# Antibody Fv substitutions against a winged helix-turn-helix protein

The binder covers the end of a helix, the loop that follows it, the edge of the neighbouring strands and the C-terminal tail of its target, a winged helix-turn-helix domain-containing protein from Syntrophoarchaeum. No laboratory measurement is involved: every structure and every effect described here is computed.

Target sequence: MEERIGITAGKVWHLLSERGELALTNIVKEIDEPPSMVYMAIGWLAREGKLEFMASRRGRGQRVVLKGW

Starting Fv: VH: EVQLVESGGDLVKPGGSLKLSCAASGFTFSKKQMSWVRQTPDKRLEWVATIGSSGGTTYYPDTVKGRFTISRDNAKNTLYLQMSSLKSEDTAMYYCTRLSIIGSSGMRVFLYWGQGTSVTVSS VL: NIMMTQSPSSLAVSAGEKVTMNCKSSQSLLDDFQGKNVLAWYQQKPGQSPKLLIYWASTRYSGVPDRFTGSGSGTDFTLTISSVQTEDLAVYYCHQSLEASSITFGGGTKLEIK

In silico complex, binder last:
């Protein structure tokens, strides 16, 4: 379980590194892991100070970038 | 085969404006971050702008912030650099480059470069 | 902003000789999350665009000959060419991309073959 969260966090990090910015819902949709696992991985990265969250300009929801990127 | 082709370089006077274009092919343009890097006559390389895959996030060094605007049209697979308030220090070869991730851990590098388009700012 | 300083600015050697060039950053390039140094080396031959040689300070990019070796960590990095070939005539740049708001290159080291 704990190891799987770490692996999923790596997938989220790599995706954001490649794209620069994504809506939170698209991160969950694009990662081939259960949504609960992806959200836990996002929480892990946020706790580590690796993410920034910002309001979506057009719709509701949040957009996510790597902090510093 | 990844291809990046810059255009729009010209001779302009100080204070002028210029818009550069970069036509991209051979990859899914809308899923990749893109950058402009310039090379000055003394052969120094200087990063000038980066844009996220959706166009929602942009980054600039202080040297061009407020004067240059990076943008993209994902429907046309085209990257742009709008330059204004041009100075002699902006004279350079401007390269379009894809910001690429390599390795399983992912390091961001400039892996693919165009041939460049030349900008000269002179009286 | 992370400053990158390369030395020497130029050098000339005979084919077959060993070449060492240095790159120093104004702050550590170690990425705490990845545990790796966010430093790349590029080669630019006359009339060409830059090409990636080394990433993560010491990993050769695909197709780069074994004579190219990157080393160093933290703030001090080295590119070594163990037996210089005539086709190695180029300017070599170090580059850091630790954060999006500060992507910087060294001033370059020009390698000439006597």
């Amino acid at each position: 379980m704990e190891e799987r969260i770490g692996i999923t966090a790596g997938k989220v990090w790599h995706l954001l590194s490649e794209r620069g910015e994504l809506a939170l819902t698209n991160i969950v949709k694009e990662i081939d892991e259960p949504p609960s696992m992806v959200y836990m991985a996002i929480g892990w990265l946020a706790r580590e100070g690796k993410l920034e969250f910002m309001a979506s300009r057009r719709g509701r929801g949040q957009r996510v970038v790597l902090k510093g990127w | 085969e990844v291809q990046l082709v810059e255009s729009g370089g010209d001779l302009v006077k100080p204070g002028g404006s210029l818009k550069l274009s970069c036509a991209a092919s051979g990859f899914t343009f809308s899923k990749k971050q893109m950058s402009w890097v310039r090379q000055t006559p003394d052969k120094r390389l200087e990063w000038v702008a980066t844009i996220g895959s959706s166009g929602g996030t942009t980054y600039y060094p202080d040297t061009v912030k407020g004067r240059f605007t990076i943008s993209r049209d994902n429907a046309k697979n085209t990257l742009y650099l709008q330059m204004s308030s041009l100075k002699s220090e902006d004279t350079a070869m401007y390269y379009c480059t894809r910001l690429s991730i390599i390795g399983s851990s992912g390091m961001r590098v400039f892996l693919y470069w165009g041939q460049g388009t030349s900008v000269t700012v002179s009286s | 902003n992370i400053m990158m300083t390369q030395s020497p600015s130029s050098l000339a050697v005979s084919a077959g000789e060993k070449v060492t060039m240095n790159c120093k950053s104004s702050q550590s390039l170690l990425d705490d999350f990845q545990g790796k140094n966010v430093l790349a080396w590029y080669q630019q031959k006359p009339g060409q665009s830059p090409k990636l040689l080394i990433y993560w300070a010491s990993t050769r990019y695909s197709g780069v000959p074994d004579r190219f070796t990157g080393s160093g960590s933290g703030t001090d990095f080295t590119l070594t060419i163990s037996s210089v070939q005539t086709e190695d005539l180029a300017v070599y740049y170090c580059h850091q991309s630790l954060e999006a708001s500060s992507i910087t290159f060294g001033g370059g080291t020009k390698l000439e073959i006597k």

Binder residues are marked HC (heavy chain) or LC (light chain) and numbered sequentially along each chain, not by an antibody scheme. Residues without a prefix belong to the target. Each step modifies the running best, initially the starting Fv, and is compared with it.

## The target's tryptophans

Step 1 combines HC L99->T and HC R108->L, and the predicted change in binding is a large decrease. In the starting Fv, both CDR-H3 residues rest against W69, and HC R108 also hydrogen-bonds to S17. The variant has no reliable pose. Threonine offers less hydrophobic surface and leucine cannot form the side-chain hydrogen bond, so either could be responsible. Both are discarded.

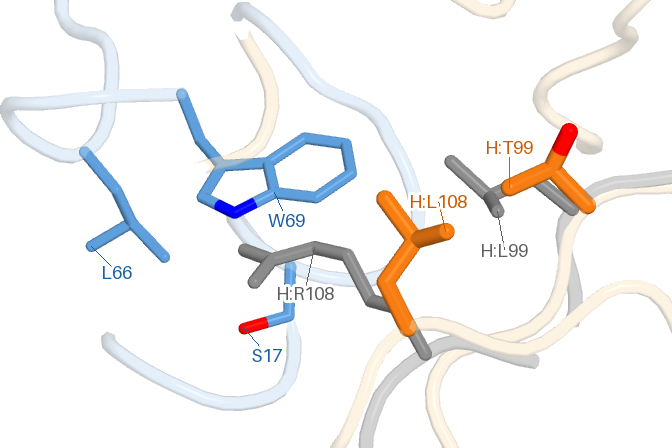
HC R108->L and HC L99->T overlaid on the earlier pose near S17, L66 and W69, with old side chains gray, new ones orange and target residues blue. Dashes in these pictures mark polar contacts in a single prediction; the description keeps to bonds found in a majority of the models.

In step 2, the LC F33->R, LC E99->S variant is predicted to gain affinity. The CDR-L1 phenylalanine lies against W13, L45 and K50, whereas arginine retains only W13. LC position 99 grazes G68 and W69 before and after. Elsewhere, HC R108 trades its hydrogen bond to S17 for one to the W69 backbone, LC A100 gains a backbone bond to W69, and HC L99 leaves that residue. This rearrangement may underlie the gain, which cannot be assigned to either substitution. Both are carried forward.

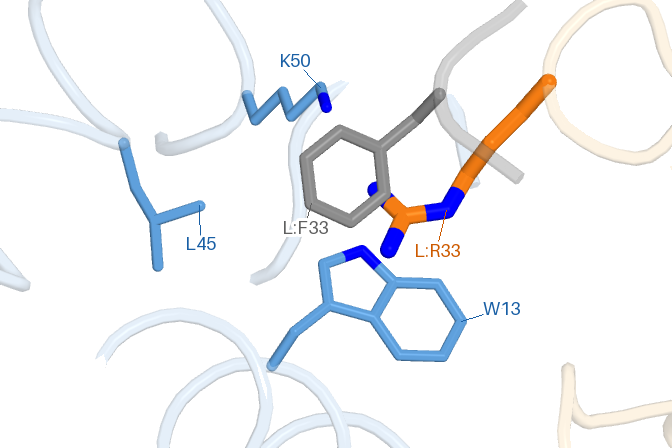
LC F33->R with W13, L45 and K50.

## The end of the helix

In step 3, the binder bearing HC K31->E is modelled to engage the target far less tightly than the running best does. The CDR-H1 lysine lies against R19 despite their like charges. Glutamate might seem the better partner, yet the variant cannot be placed with confidence. Packing by the long lysine chain may matter more here than charge pairing, and lysine stays.

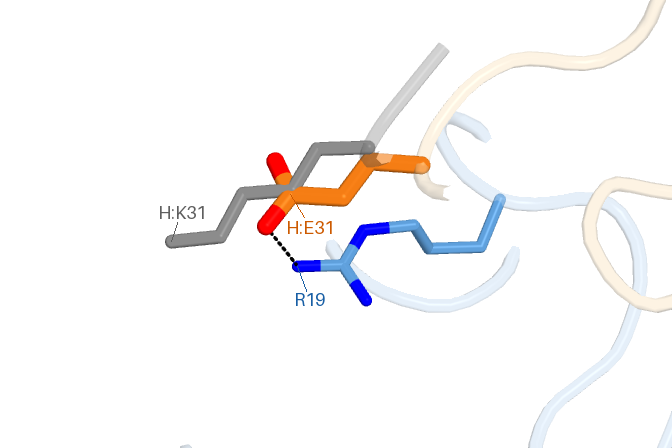
HC K31->E beside R19.

In step 4, HC I101->V leaves predicted binding about as strong as in the running best. Isoleucine contacts S17 and E18; valine keeps both and adds W69. HC G56 gains a backbone hydrogen bond to E21, while HC R108 loses its bond to W69. These changes may offset one another, and valine is not adopted.

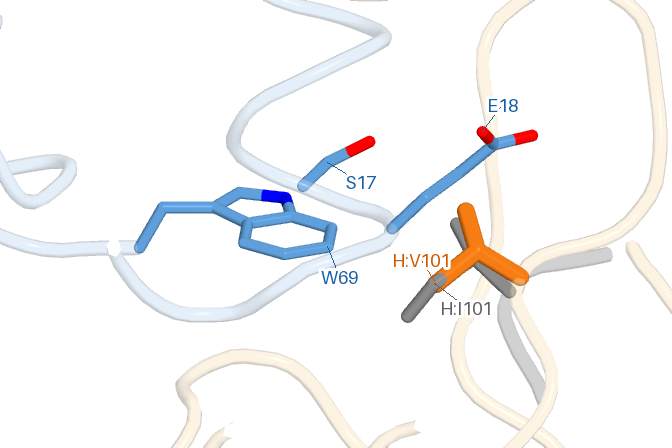
HC I101->V with S17, E18 and W69.

## CDR-H2 and the loop around E21

For step 5, HC S54->D with HC S104->D, the computed effect on binding is a large decrease. HC S54 hydrogen-bonds to E21, and HC S104 only brushes H14. No dependable pose emerges for the variant. Aspartate at HC position 54 would face another carboxylate, a plausible source of repulsion, although the second substitution may contribute. Neither is kept.

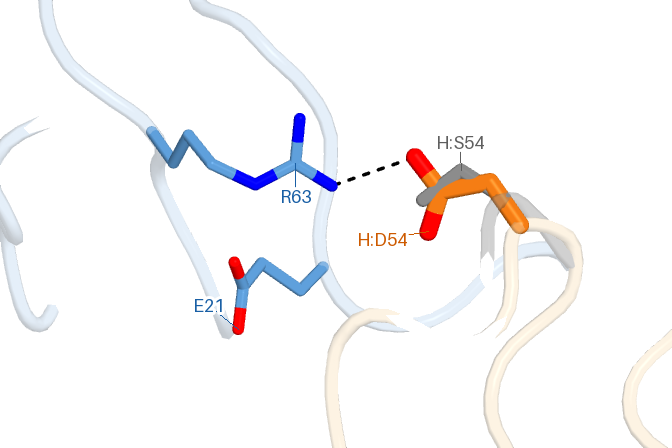
HC S54->D near E21 and R63.

The step 6 variant, HC G56->D with LC R33->A, is expected to lose much of its affinity. The glycine sits at the margin of E21, and the arginine leans on W13. The new complex is too uncertain to interpret. Aspartate could crowd or repel E21, and alanine would offer W13 little surface, but these effects are not separated. The running best stands.

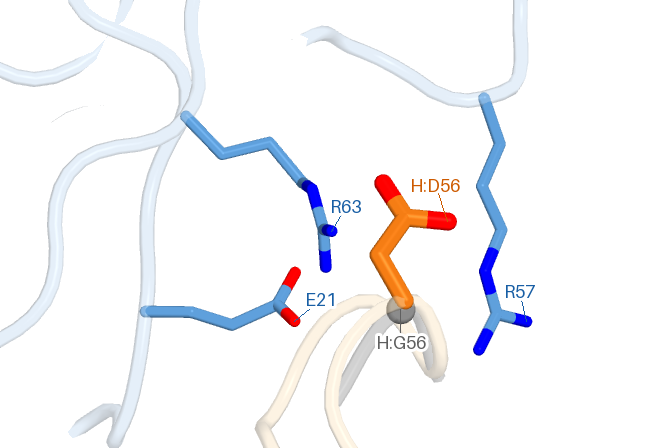
HC G56->D near E21, R57 and R63.

In step 7, the binder carrying HC G52->Y and HC G56->S is predicted to hold the target far less tightly. The glycines lightly touch R19 and E21, respectively, and their replacement leaves no trustworthy pose. Glycine permits close approach and unusual backbone angles, either of which CDR-H2 may need here. Both glycines are retained.

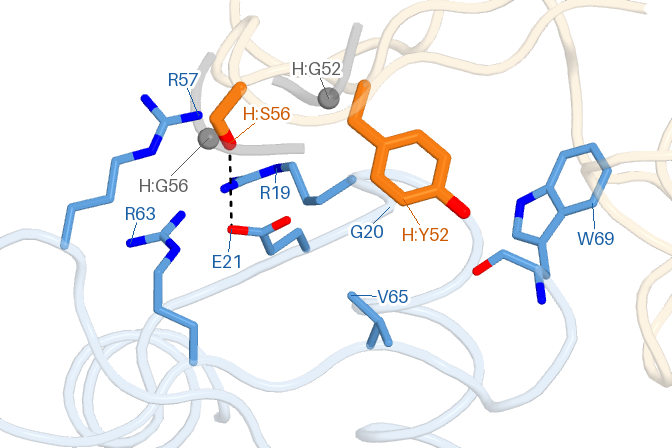
HC G52->Y and HC G56->S around R19, G20, E21 and nearby target residues.

In step 8, HC S54->T makes the binder more potent in the prediction. The serine's hydrogen bond to E21 gives way to glancing contacts with E21 and L22, and HC T57 loses a backbone bond to E21. The contacts therefore do not explain the gain, though the branched threonine might steady the loop while keeping a neutral hydroxyl. It joins the running best.

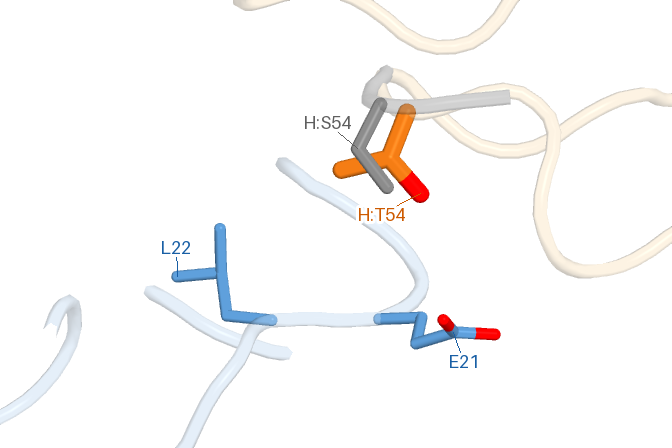
HC S54->T beside E21 and L22.

## The helix face and adjoining loop

Step 9 applies HC I101->V to the updated running best, with essentially no predicted change in binding. Both side chains now contact S17, E18 and W69, and in the variant HC Q33 gains a hydrogen bond to the E18 backbone. The extra carbon of isoleucine appears dispensable, but removing it brings no advantage, so isoleucine remains.

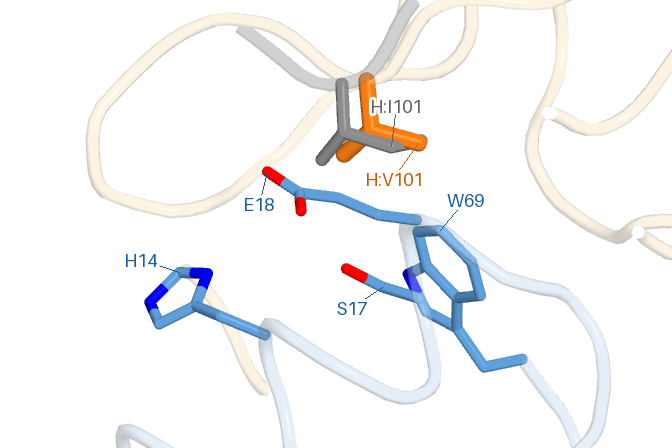
HC I101->V with H14, S17, E18 and W69.

The step 10 variant, HC T57->S with HC I101->F, is computed to lose affinity. Threonine skims E21 and V65, while serine sits against E21. Phenylalanine keeps S17 but exchanges E18 and W69 for W13 and H14. HC R108 and LC A100 both lose their hydrogen bonds to the W69 backbone, although LC A100 gains one to G68, and it and HC L99 pack against W69. The bulky ring may displace the tail, but the serine's share is unknown. Both substitutions are dropped.

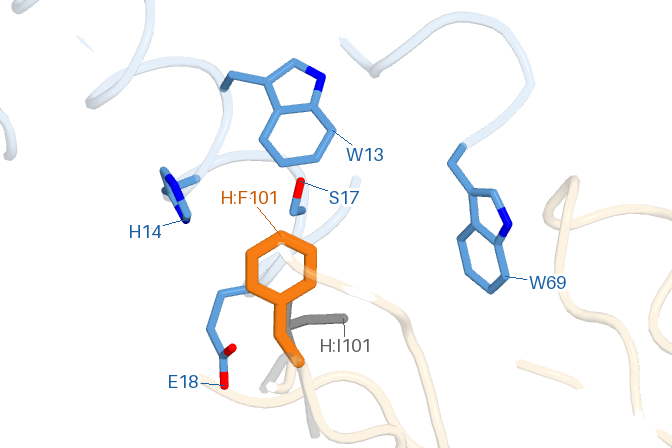
HC I101->F with W13, H14, S17, E18 and W69.

In step 11, the binder bearing HC G52->R is predicted to engage the target much more weakly. Glycine makes only marginal contact with R19, and the arginine variant finds no convincing pose. This single substitution agrees with the tyrosine result in step 7, suggesting that the position lacks room for a large side chain. Glycine stays.

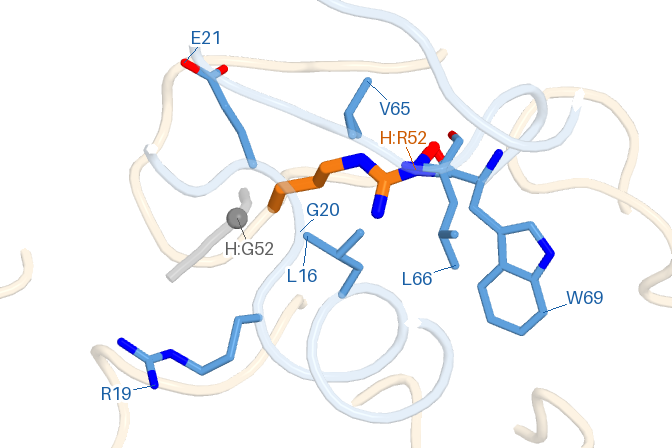
HC G52->R among R19, G20, E21, V65 and W69.

In step 12, LC R33->T leaves the binder about equally potent by computation. Arginine contacts W13 but brings positive charge close to K50; threonine makes no persistent target contact. Lost packing may be balanced by relieved repulsion. The arginine thus seems inessential, which points toward HC G56->D as the likelier cause in step 6. The running best keeps LC R33.

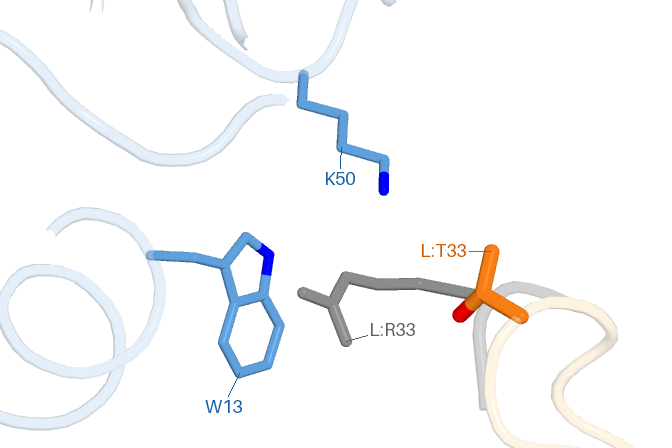
LC R33->T near W13 and K50.

## E21 and the neighbouring strands

For step 13, HC T57->V, the modelled change in binding is an increase. Threonine only grazes E21 and V65, whereas valine packs against E21. Replacing the hydroxyl with a methyl group preserves the branched shape and probably suits the aliphatic part of the glutamate side chain. Serine also reaches E21 in step 10, so contact alone may not suffice. Valine is carried forward.

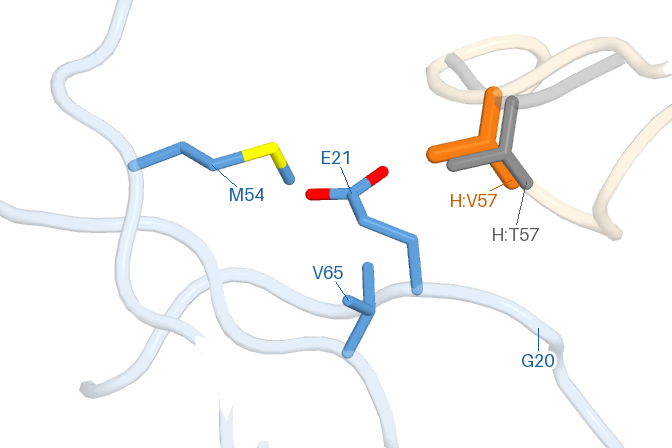
HC T57->V with G20, E21, M54 and V65.

In step 14, the HC G56->R, HC R108->S variant is predicted to lose affinity heavily. HC G56 borders E21, while HC R108 both packs against W69 and hydrogen-bonds to its backbone. The variant's placement is unreliable. Serine is probably too short to preserve that grip, and arginine could crowd CDR-H2. Neither effect is isolated, and neither substitution is kept.

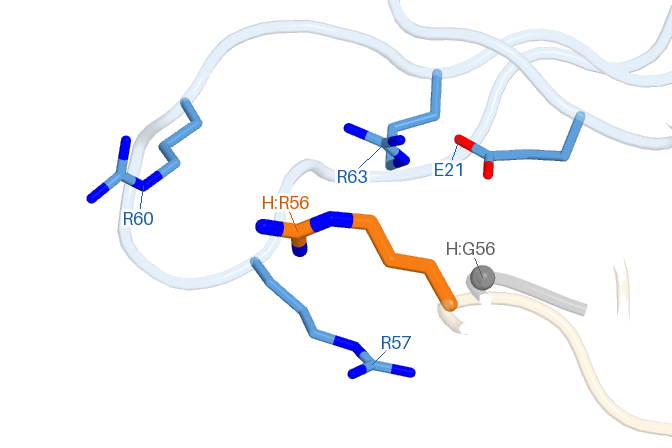
HC G56->R near E21, R57, R60 and R63.

In step 15, the binder bearing HC T54->E and HC G106->E is expected to bind far less tightly than the running best. By this point HC T54 hydrogen-bonds to E21 and R63. Glutamate forms a salt bridge with R63, hydrogen-bonds to E21, A23 and N26, and contacts L22, but places its charge near E21. HC position 106 shifts from brushing W69 to lying against W13, while HC I101 loses its W69 contact and LC A100 its backbone bond there. Repulsion or disturbance of the tail may outweigh the added contacts. Both substitutions are set aside.

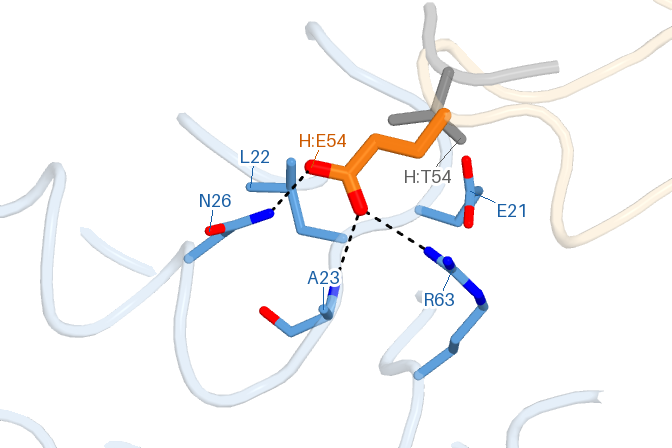
HC T54->E with E21, L22, A23, N26 and R63.

## The interface as a whole

The best design overall carries HC S54->T, HC T57->V, LC F33->R and LC E99->S. Its modelled interface is confident, and it is predicted to bind far better than the starting Fv.

Final Fv: VH: EVQLVESGGDLVKPGGSLKLSCAASGFTFSKKQMSWVRQTPDKRLEWVATIGSTGGVTYYPDTVKGRFTISRDNAKNTLYLQMSSLKSEDTAMYYCTRLSIIGSSGMRVFLYWGQGTSVTVSS VL: NIMMTQSPSSLAVSAGEKVTMNCKSSQSLLDDRQGKNVLAWYQQKPGQSPKLLIYWASTRYSGVPDRFTGSGSGTDFTLTISSVQTEDLAVYYCHQSLSASSITFGGGTKLEIK

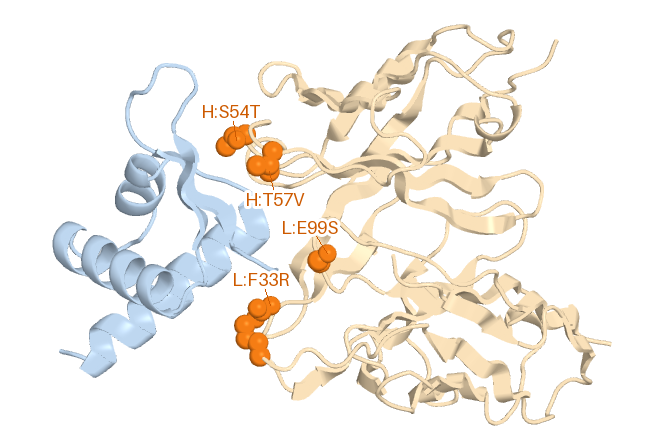
The final complex, with the target pale blue, the binder pale orange and side chains that differ from the start as orange spheres.

The predictions favor a binder that holds the helix end, the E21 loop and W69 together. At the helix end, HC K31 lies along R19, while HC Q33 and HC S53 hydrogen-bond to the target backbone. At E21, they favor small, uncharged, branched side chains: threonine at HC position 54, which also reaches R63, and valine at HC position 57. W69 is held by the long HC R108 side chain, the LC A100 backbone and HC position 101, where isoleucine or valine serves. LC position 33 accepts arginine or threonine.

The predictions argue against glutamate at HC position 31 and bulk at HC position 52. On evidence from paired substitutions only, they also disfavor acidic residues at HC position 54, phenylalanine at HC position 101, and replacing HC G56 or HC R108.